# Mutations in an antibody Fv against UPF0434 protein EPN29_01445

The target is the bacterial UPF0434 protein EPN29_01445.

Target sequence: MKVGPVLLVEDYDAEVISEELLEVLACPKCHTKVEFKEPDRLRCPQCKVVYPIVDGIPVMLIEAAKPE

Starting Fv, numbered sequentially along each chain: VH: EVQLVESGGGLVQPGGSLRLSCAASGYTFTDYLMHWVRQAPGKGLEWVGYNNALNGYTNYNEKFKGRFTISSDKSKNTAYLQMNSLRAEDTAVYYCSRNSGPYGFDYWGQGTLVTVSS VL: DIQMTQSPSSLSASVGDRVTITCRASQAISSSLAWYQQKPGKAPKLLIYSASSLQTGVPSRFSGSGSGTDFTLTISSLQPEDFATYYCQEDYSTEYTFGQGTKVEIK

Structure prediction before any mutation:
Amino acid sequence: MKVGPVLLVEDYDAEVISEELLEVLACPKCHTKVEFKEPDRLRCPQCKVVYPIVDGIPVMLIEAAKPE
Amino acid sequence: EVQLVESGGGLVQPGGSLRLSCAASGYTFTDYLMHWVRQAPGKGLEWVGYNNALNGYTNYNEKFKGRFTISSDKSKNTAYLQMNSLRAEDTAVYYCSRNSGPYGFDYWGQGTLVTVSS
Amino acid sequence: DIQMTQSPSSLSASVGDRVTITCRASQAISSSLAWYQQKPGKAPKLLIYSASSLQTGVPSRFSGSGSGTDFTLTISSLQPEDFATYYCQEDYSTEYTFGQGTKVEIK
């Protein structure tokens, strides 16, 4: 099953990650729930890496992980 | 200081079962994945699987699915490897080792020997 | 499945030699590769993670390089204590596959 980018309505919010989305996002490597890290990243506390949010879209791909 | 100590190895008959334990200390147990890696006598390292103690998620080398179960008890800082339907080919030293993301397996136990023989 | 193939399987070298061990992945794994040293009767010891990052406490004569499918561990000046078997290991996806090992013997 693919987890694709989430399209957000720009008219409503410059903040692009809703609490509802955060509840279902998981680290693609270890499945730990990710944490929002301001301004534009999602952090896996288990792997100690961050994933980018680009134009409001979480990039939840293993190859996109960066050391925190 | 970080320490990992395996226990539970020994002699077991083919078809038998054995549970290995990996007692961890010196760090926050749920911050790291716990892996099991085995090494048959004179052979290389073989990854068995891991447990994520934070949420219970596990992943296995496909070779061992159905026979081996990895788990943990975070209240005891201990990971487990339950091995069922053991075969002679499962004879090996079994290591536990911790891992966080891309940072490698930085601490290992000294291993526990499992011998499967009549 | 990602498969990791090391070469050579074994080598002999003299103290002071530059030693190079290679590891090839069956598919691209970015820089998601670690190197381990194992001496007889001991657990493996992490040398290099993320292809080129030196683990704390590892002598600077060890270095790693590569990305994609081809990776190299280099020992710039072999020491007597470097007699060991060396393993590469990928951690790219949800697998953690080891290479078959390279035994380094000192003449």
């Amino acid at each position: 099953m693919k987890v694709g980018p989430v399209l957000l309505v720009e008219d409503y919010d410059a903040e692009v990650i809703s609490e509802e989305l955060l509840e279902v996002l998981a680290c693609p490597k270890c499945h730990t729930k990710v944490e929002f890290k301001e301004p534009d990243r999602l952090r896996c506390p288990q792997c100690k890496v961050v994933y980018p949010i680009v134009d409001g879209i979480p990039v939840m791909l293993i190859e996109a992980a960066k050391p925190e | 200081e970080v320490q990992l100590v395996e226990s539970g190895g020994g002699l077991v008959q083919p078809g038998g079962s054995l549970r290995l334990s990996c007692a961890a200390s010196g760090y926050t147990f749920t911050d790291y994945l716990m892996h099991w890696v085995r090494q048959a006598p004179g052979k290389g390292l073989e990854w068995v699987g891991y447990n994520n103690a934070l949420n219970g998620y596990t992943n296995y080398n496909e070779k061992f699915k159905g026979r081996f179960t990895i788990s943990s008890d975070k209240s005891k800082n201990t990971a487990y490897l339950q091995m069922n339907s053991l075969r002679a080919e499962d004879t090996a030293v079994y290591y536990c080792s911790r891992n966080s993301g891309p940072y490698g397996f930085d601490y290992w136990g000294q291993g526990t020997l499992v011998t499967v023989s009549s | 499945d990602i498969q990791m193939t090391q070469s050579p399987s074994s080598l002999s070298a003299s103290v002071g030699d530059r030693v190079t061990i290679t590891c090839r992945a069956s598919q691209a794994i970015s820089s998601s590769l670690a190197w381990y040293q194992q001496k007889p009767g001991k657990a493996p010891k992490l040398l290099i993670y993320s292809a080129s990052s030196l683990q704390t406490g590892v002598p600077s004569r060890f270095s790693g390089s590569g990305s994609g499918t081809d990776f190299t561990l280099t020992i710039s000046s072999l020491q007597p204590e470097d007699f060991a078997t060396y393993y590469c290991q990928e951690d790219y996806s949800t697998e953690y596959t080891f290479g078959q090992g390279t035994k380094v013997e000192i003449k």

All structures and binding effects described here are predicted by computation, not measured.

## Step 1: heavy-chain p.Ser100Arg and p.Gly101Leu

This pair of CDR-H3 mutations scores below the parent sequence, here the starting Fv. Heavy-chain Ser100 originally hydrogen-bonds to target Lys48 and the Gln46 backbone, while Gly101 grazes Gln46 and Cys47. The variant cannot be placed reliably. Added bulk may crowd the loop, and arginine may repel target Lys48.

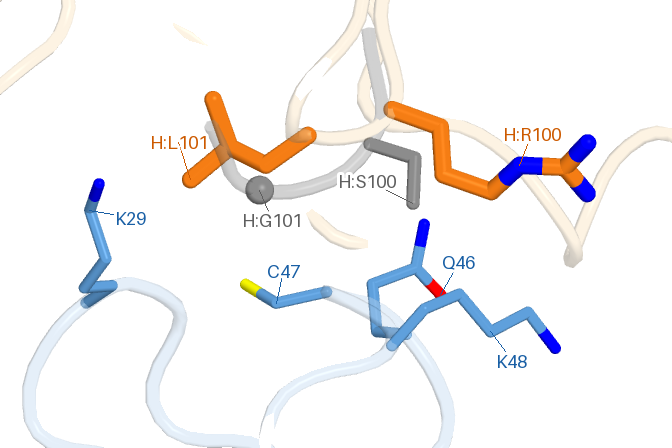
Heavy-chain p.Ser100Arg and p.Gly101Leu with target Gln46, Cys47 and Lys48; old side chains are gray, new ones orange and target residues blue. Each close-up shows one of several predicted models, with close polar atoms joined by dashes; a bond that most other predictions lack is treated as absent in the text.

## Step 2: heavy-chain p.Leu54Tyr, light-chain p.Asp91Tyr and p.Tyr92Leu

The triple mutant underperforms in silico. In the parent sequence, the light-chain Asp91 backbone bonds to target Lys29, and the other mutated residues make only glancing contact. No dependable model of the new complex emerges, so the cause is unresolved.

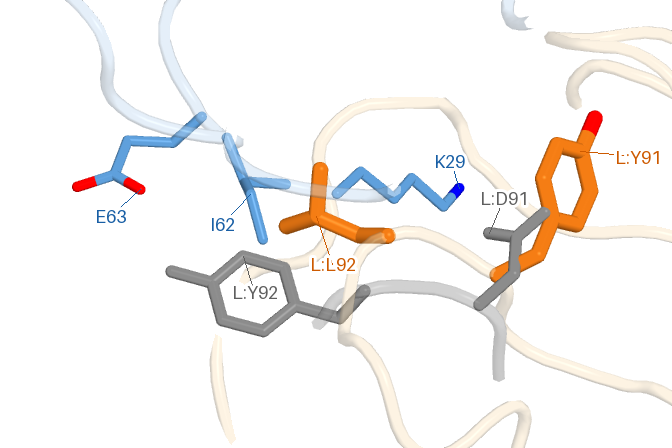
Light-chain p.Asp91Tyr and p.Tyr92Leu with target Lys29, Ile62 and Glu63.

## Step 3: heavy-chain p.Tyr57Arg and p.Tyr103Trp

Replacing these tyrosines gives a variant that scores below the parent sequence. Heavy-chain Tyr57 rests against target His31, and Tyr103 lies along target Lys48, hydrogen-bonding to its backbone. Arginine gives up the aromatic ring and tryptophan the hydroxyl. Either loss could matter, but the variant's binding mode is uncertain.

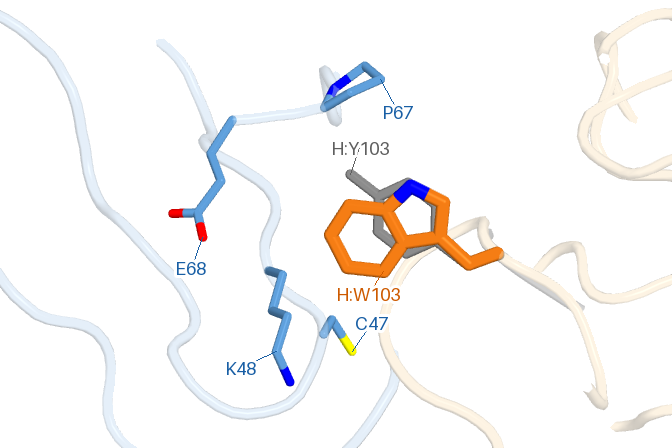
Heavy-chain p.Tyr103Trp with target Cys47, Lys48, Pro67 and Glu68.

## Step 4: heavy-chain p.Tyr50Phe and p.Thr58Ser, light-chain p.Tyr92Leu

The combination scores far above the parent sequence and replaces it. Heavy-chain position 50 trades a hydrogen bond to the target Lys29 backbone for packing against Cys30. Light-chain position 92, previously in faint contact, now packs against target Ile62 and bonds to Lys29 through its own backbone. Heavy-chain position 58 has no steady contact in either form.

Elsewhere in the heavy chain, Tyr32 exchanges its bond to target Gln46 for packing against Lys48, Leu54 settles against Gln46, Asn55 gains a bond to the Cys30 backbone, and Ser100 loses its hydrogen bonds. Closer nonpolar packing plausibly explains the gain, although no mutation is isolated. Light-chain Leu92 also appears in step 2, so that result probably reflects the accompanying mutations.

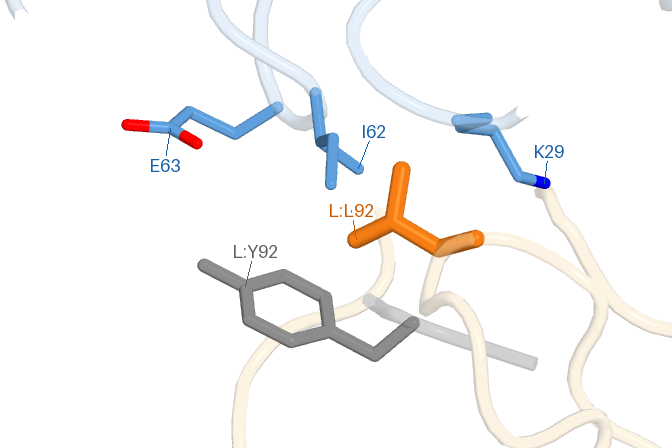
Light-chain p.Tyr92Leu with target Lys29, Ile62 and Glu63.

## Step 5: heavy-chain p.Asn52Gln and p.Pro102Ile

In silico, this variant underperforms by a wide margin. Heavy-chain Asn52 hydrogen-bonds to target Thr32, Gln46 and the Cys30 backbone, while Pro102 sits against target Lys48, Val49 and Pro67. The mutant has no trustworthy placement. Glutamine may carry the amide too far, and losing proline may loosen CDR-H3.

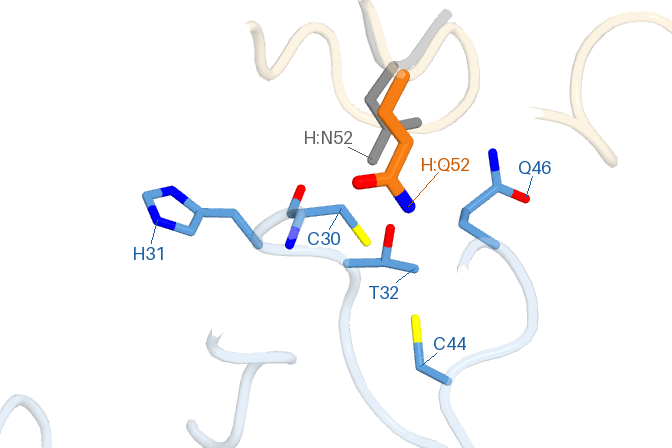
Heavy-chain p.Asn52Gln with target Cys30, Thr32 and Gln46.

## Step 6: heavy-chain p.Asn52Tyr and p.Leu54Gln

These CDR-H2 mutations score far below the parent sequence. The Fv shifts on the target: heavy-chain Tyr52 meets target Pro67 instead of making the asparagine's bonds, and position 54 leaves Gln46 to brush Cys47. CDR-H1 also loses contacts with target Gln46 and Lys48. A ring probably does not fit the polar site that asparagine occupies.

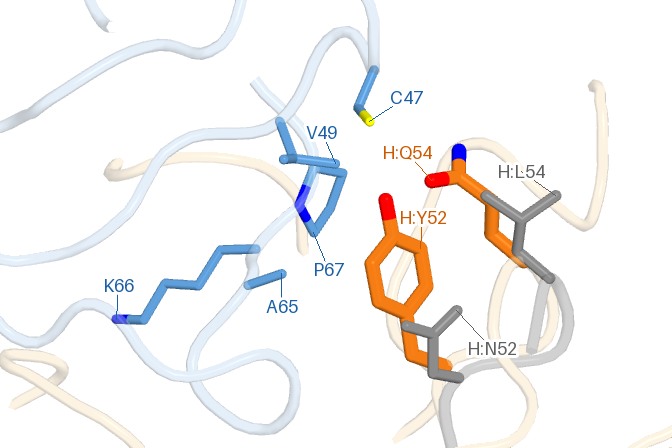
Heavy-chain p.Asn52Tyr and p.Leu54Gln with target Cys47, Val49 and Pro67.

## Step 7: light-chain p.Ser32Phe and p.Asp91Asn

The pair outperforms the parent sequence in silico and is carried forward. Light-chain Ser32 has no steady contact, whereas Phe32 in CDR-L1 lies against target Val49, Ala65, Lys66 and Pro67. Light-chain Asn91 retains the backbone bond to target Lys29, and heavy-chain Pro102 loses its packing against Val49. Covering this largely nonpolar patch is the likeliest benefit, though the charge removed at position 91 may contribute.

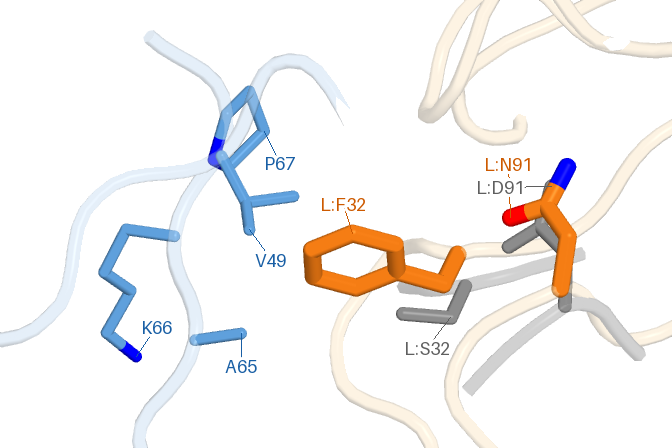
Light-chain p.Ser32Phe and p.Asp91Asn with target Val49, Ala65, Lys66 and Pro67.

## Step 8: heavy-chain p.Tyr57Ala and p.Pro102Leu, light-chain p.Leu92Gly

Together, these mutations score below the parent sequence. Heavy-chain Ala57 and light-chain Gly92 are too small to maintain packing against target Cys30 and His31, and Ile62, respectively. Heavy-chain position 102 moves from target Lys48 and Pro67 to Lys29 and Val49. Hydrogen bonds form elsewhere but apparently do not compensate, as heavy-chain Tyr32, Phe50 and Leu54 also lose packing.

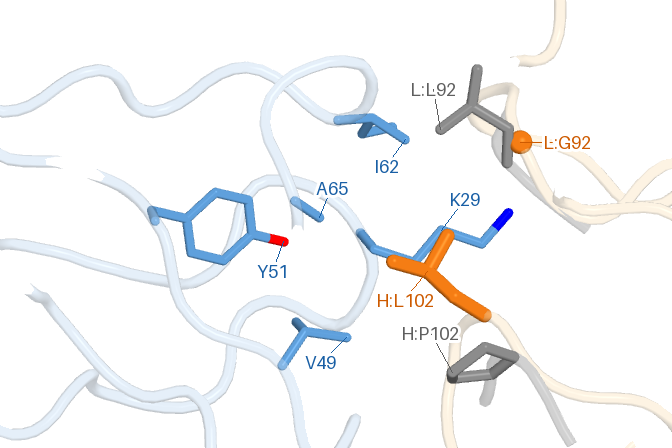
Heavy-chain p.Pro102Leu and light-chain p.Leu92Gly with target Lys29, Val49 and Ile62.

## Step 9: heavy-chain p.Leu54Thr and p.Tyr57Asp

With both mutations, the Fv underperforms heavily in silico. Heavy-chain Thr54 only skims target Gln46, where leucine packs, and Asp57 replaces ring contact over Cys30 and His31 with a hydrogen bond to His31. The heavy-chain Leu33 backbone gains a bond to target Gln46. Short polar residues seem a poor substitute for the lost surface coverage.

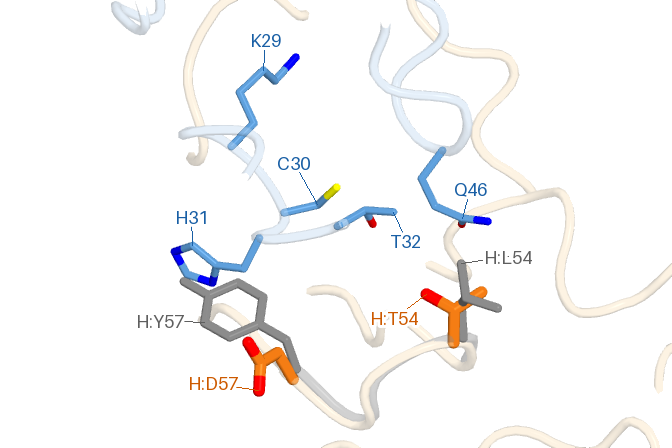
Heavy-chain p.Leu54Thr and p.Tyr57Asp with target Cys30, His31 and Gln46.

## Step 10: light-chain p.Ser30Arg and p.Tyr96Leu

This variant scores below the parent sequence. Light-chain Arg30 reaches the backbone of target Glu63 and Ala65, which serine does not, and heavy-chain Pro102 regains target Val49. However, light-chain Leu96 lacks the hydroxyl with which tyrosine can bond to target Lys29. That loss may outweigh the additions.

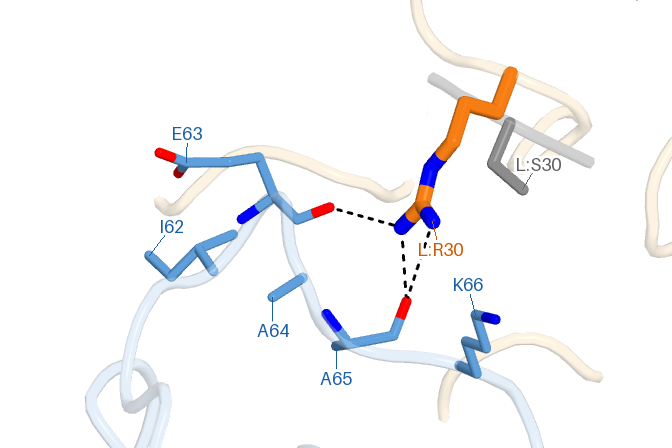
Light-chain p.Ser30Arg with target Glu63, Ala64 and Ala65.

## Step 11: heavy-chain p.Tyr32His and p.Asn55Asp

The double mutant underperforms in silico. Heavy-chain position 32 gives up packing against target Lys48 for a bond from its backbone to Gln46. Heavy-chain Asp55 bonds to target His31 but loses the asparagine's bonds to the Cys30 and His31 backbone, perhaps because a carboxylate cannot donate to carbonyls. Light-chain Tyr96 also loses its bond to target Lys29.

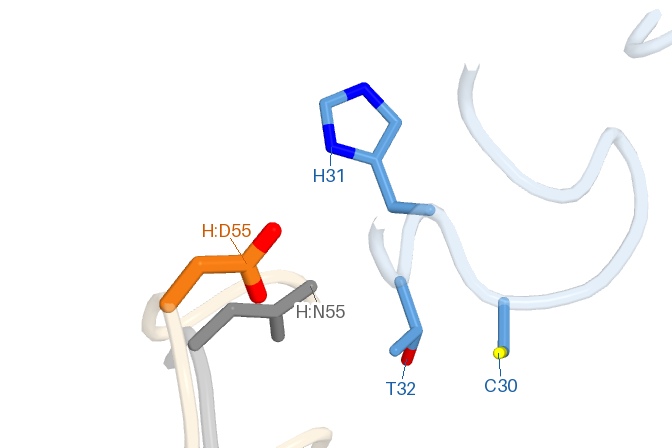
Heavy-chain p.Asn55Asp with target Cys30, His31 and Thr32.

## Step 12: heavy-chain p.Asn99Asp and p.Ser100Ala

These CDR-H3 mutations score above the parent sequence and are retained. Their own contacts do not explain the result: heavy-chain position 99 still has no steady partner, and position 100 still grazes target Lys48. Packing appears elsewhere, with heavy-chain Pro102 against target Val49, light-chain Leu92 against Glu63, and light-chain Tyr96 against Lys29. The loop may therefore seat the Fv differently.

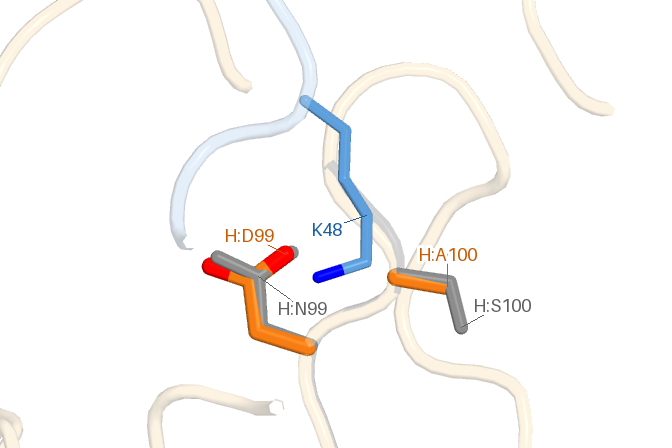
Heavy-chain p.Asn99Asp and p.Ser100Ala with target Lys48.

## Step 13: heavy-chain p.Asn55Phe and p.Pro102Trp

Introducing these aromatic residues yields a variant that scores below the parent sequence. Heavy-chain Trp102 keeps the proline's packing partners and adds bonds to the backbone of target Cys47 and Lys48. Heavy-chain Phe55 lies against target Thr32 and Lys33 but forfeits the bonds to Cys30 and His31. Contacts of heavy-chain Asp31, Tyr32 and Leu54 are also lost or rearranged, and these losses apparently outweigh the gains.

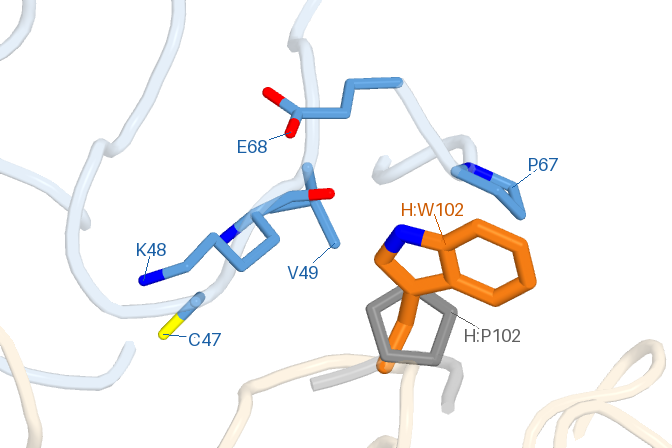
Heavy-chain p.Pro102Trp with target Cys47, Lys48, Val49 and Pro67.

## Step 14: heavy-chain p.Asn52Phe and p.Gly101Tyr

The pair scores far below the parent sequence, and no reliable complex is modelled. Phenylalanine cannot make the side-chain hydrogen bonds of heavy-chain Asn52. Tyrosine adds bulk where heavy-chain Gly101 passes target Cys47 and Lys48, which may cause crowding, as proposed in step 1.

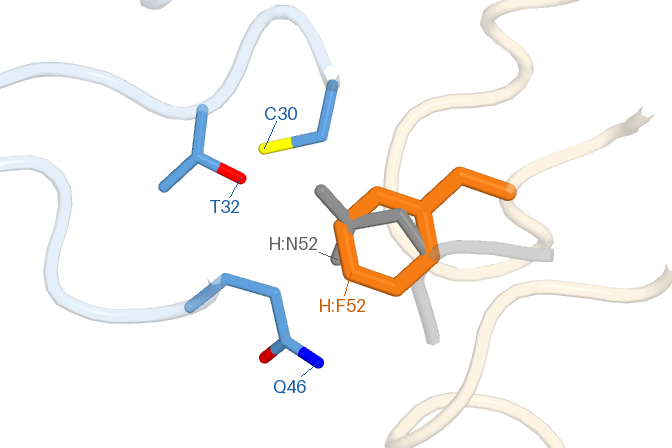
Heavy-chain p.Asn52Phe with target Cys30, Thr32 and Gln46.

## Step 15: heavy-chain p.Asn52Thr and p.Tyr57Ser

The variant with these smaller residues underperforms in silico. Heavy-chain Thr52 packs against target Gln46 without the asparagine's hydrogen bonds. Heavy-chain Ser57 bonds to the target Cys30 backbone but no longer covers Cys30 and His31. A small hydroxyl seems to replace neither the amide nor the ring.

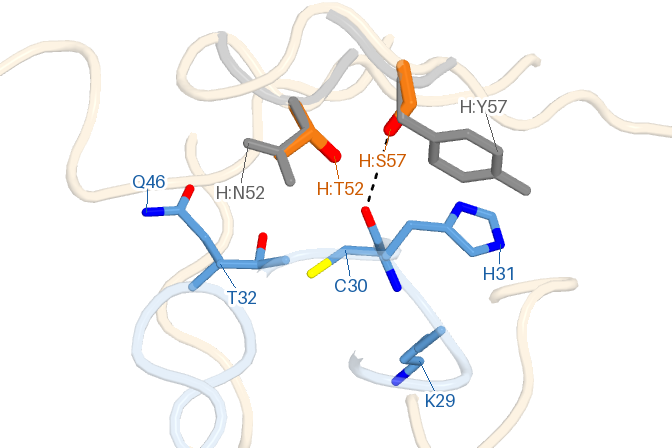
Heavy-chain p.Asn52Thr and p.Tyr57Ser with target Cys30, His31, Thr32 and Gln46.

## Final sequence and interface requirements

The best design combines the mutations of steps 4, 7 and 12. It scores far above the starting Fv, and its interface is predicted with confidence.

Final Fv: VH: EVQLVESGGGLVQPGGSLRLSCAASGYTFTDYLMHWVRQAPGKGLEWVGFNNALNGYSNYNEKFKGRFTISSDKSKNTAYLQMNSLRAEDTAVYYCSRDAGPYGFDYWGQGTLVTVSS VL: DIQMTQSPSSLSASVGDRVTITCRASQAISSFLAWYQQKPGKAPKLLIYSASSLQTGVPSRFSGSGSGTDFTLTISSLQPEDFATYYCQENLSTEYTFGQGTKVEIK

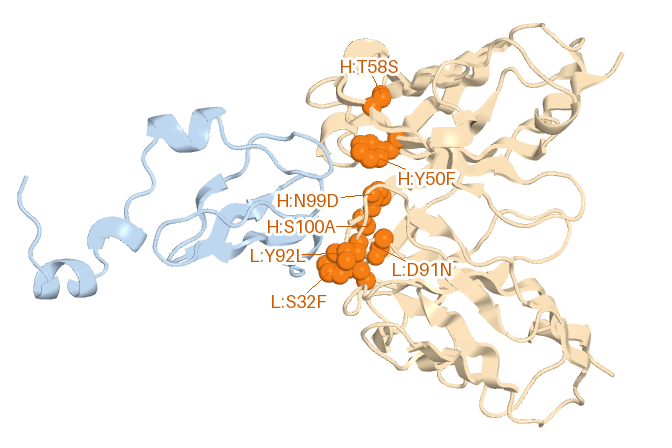
The final complex, with the target pale blue, the Fv pale orange and side chains that differ from the start as orange spheres.

The predictions favor precise hydrogen bonds surrounded by packing, although mutations are always tested in groups and individual preferences remain inferences. Around target Cys30, His31, Thr32 and Gln46, they favor short amides at heavy-chain positions 52 and 55, flanked by Leu33, Phe50, Leu54 and Tyr57. Target Lys29 is held by light-chain Tyr96 and the backbone of positions 91 and 92, while target Lys48 meets heavy-chain Asp31, Tyr32 and Pro102. The target patch from Val49 to the nearby Ala65, Lys66 and Pro67 suits an aromatic residue at light-chain position 32, and target Ile62 suits leucine at light-chain position 92.

The predictions disfavor replacing heavy-chain Asn52, Asn55, Leu54, Tyr57 or Pro102, removing the light-chain Tyr96 hydroxyl, and adding bulk at heavy-chain positions 100 and 101. New hydrogen bonds gained at the expense of established packing are generally not rewarded.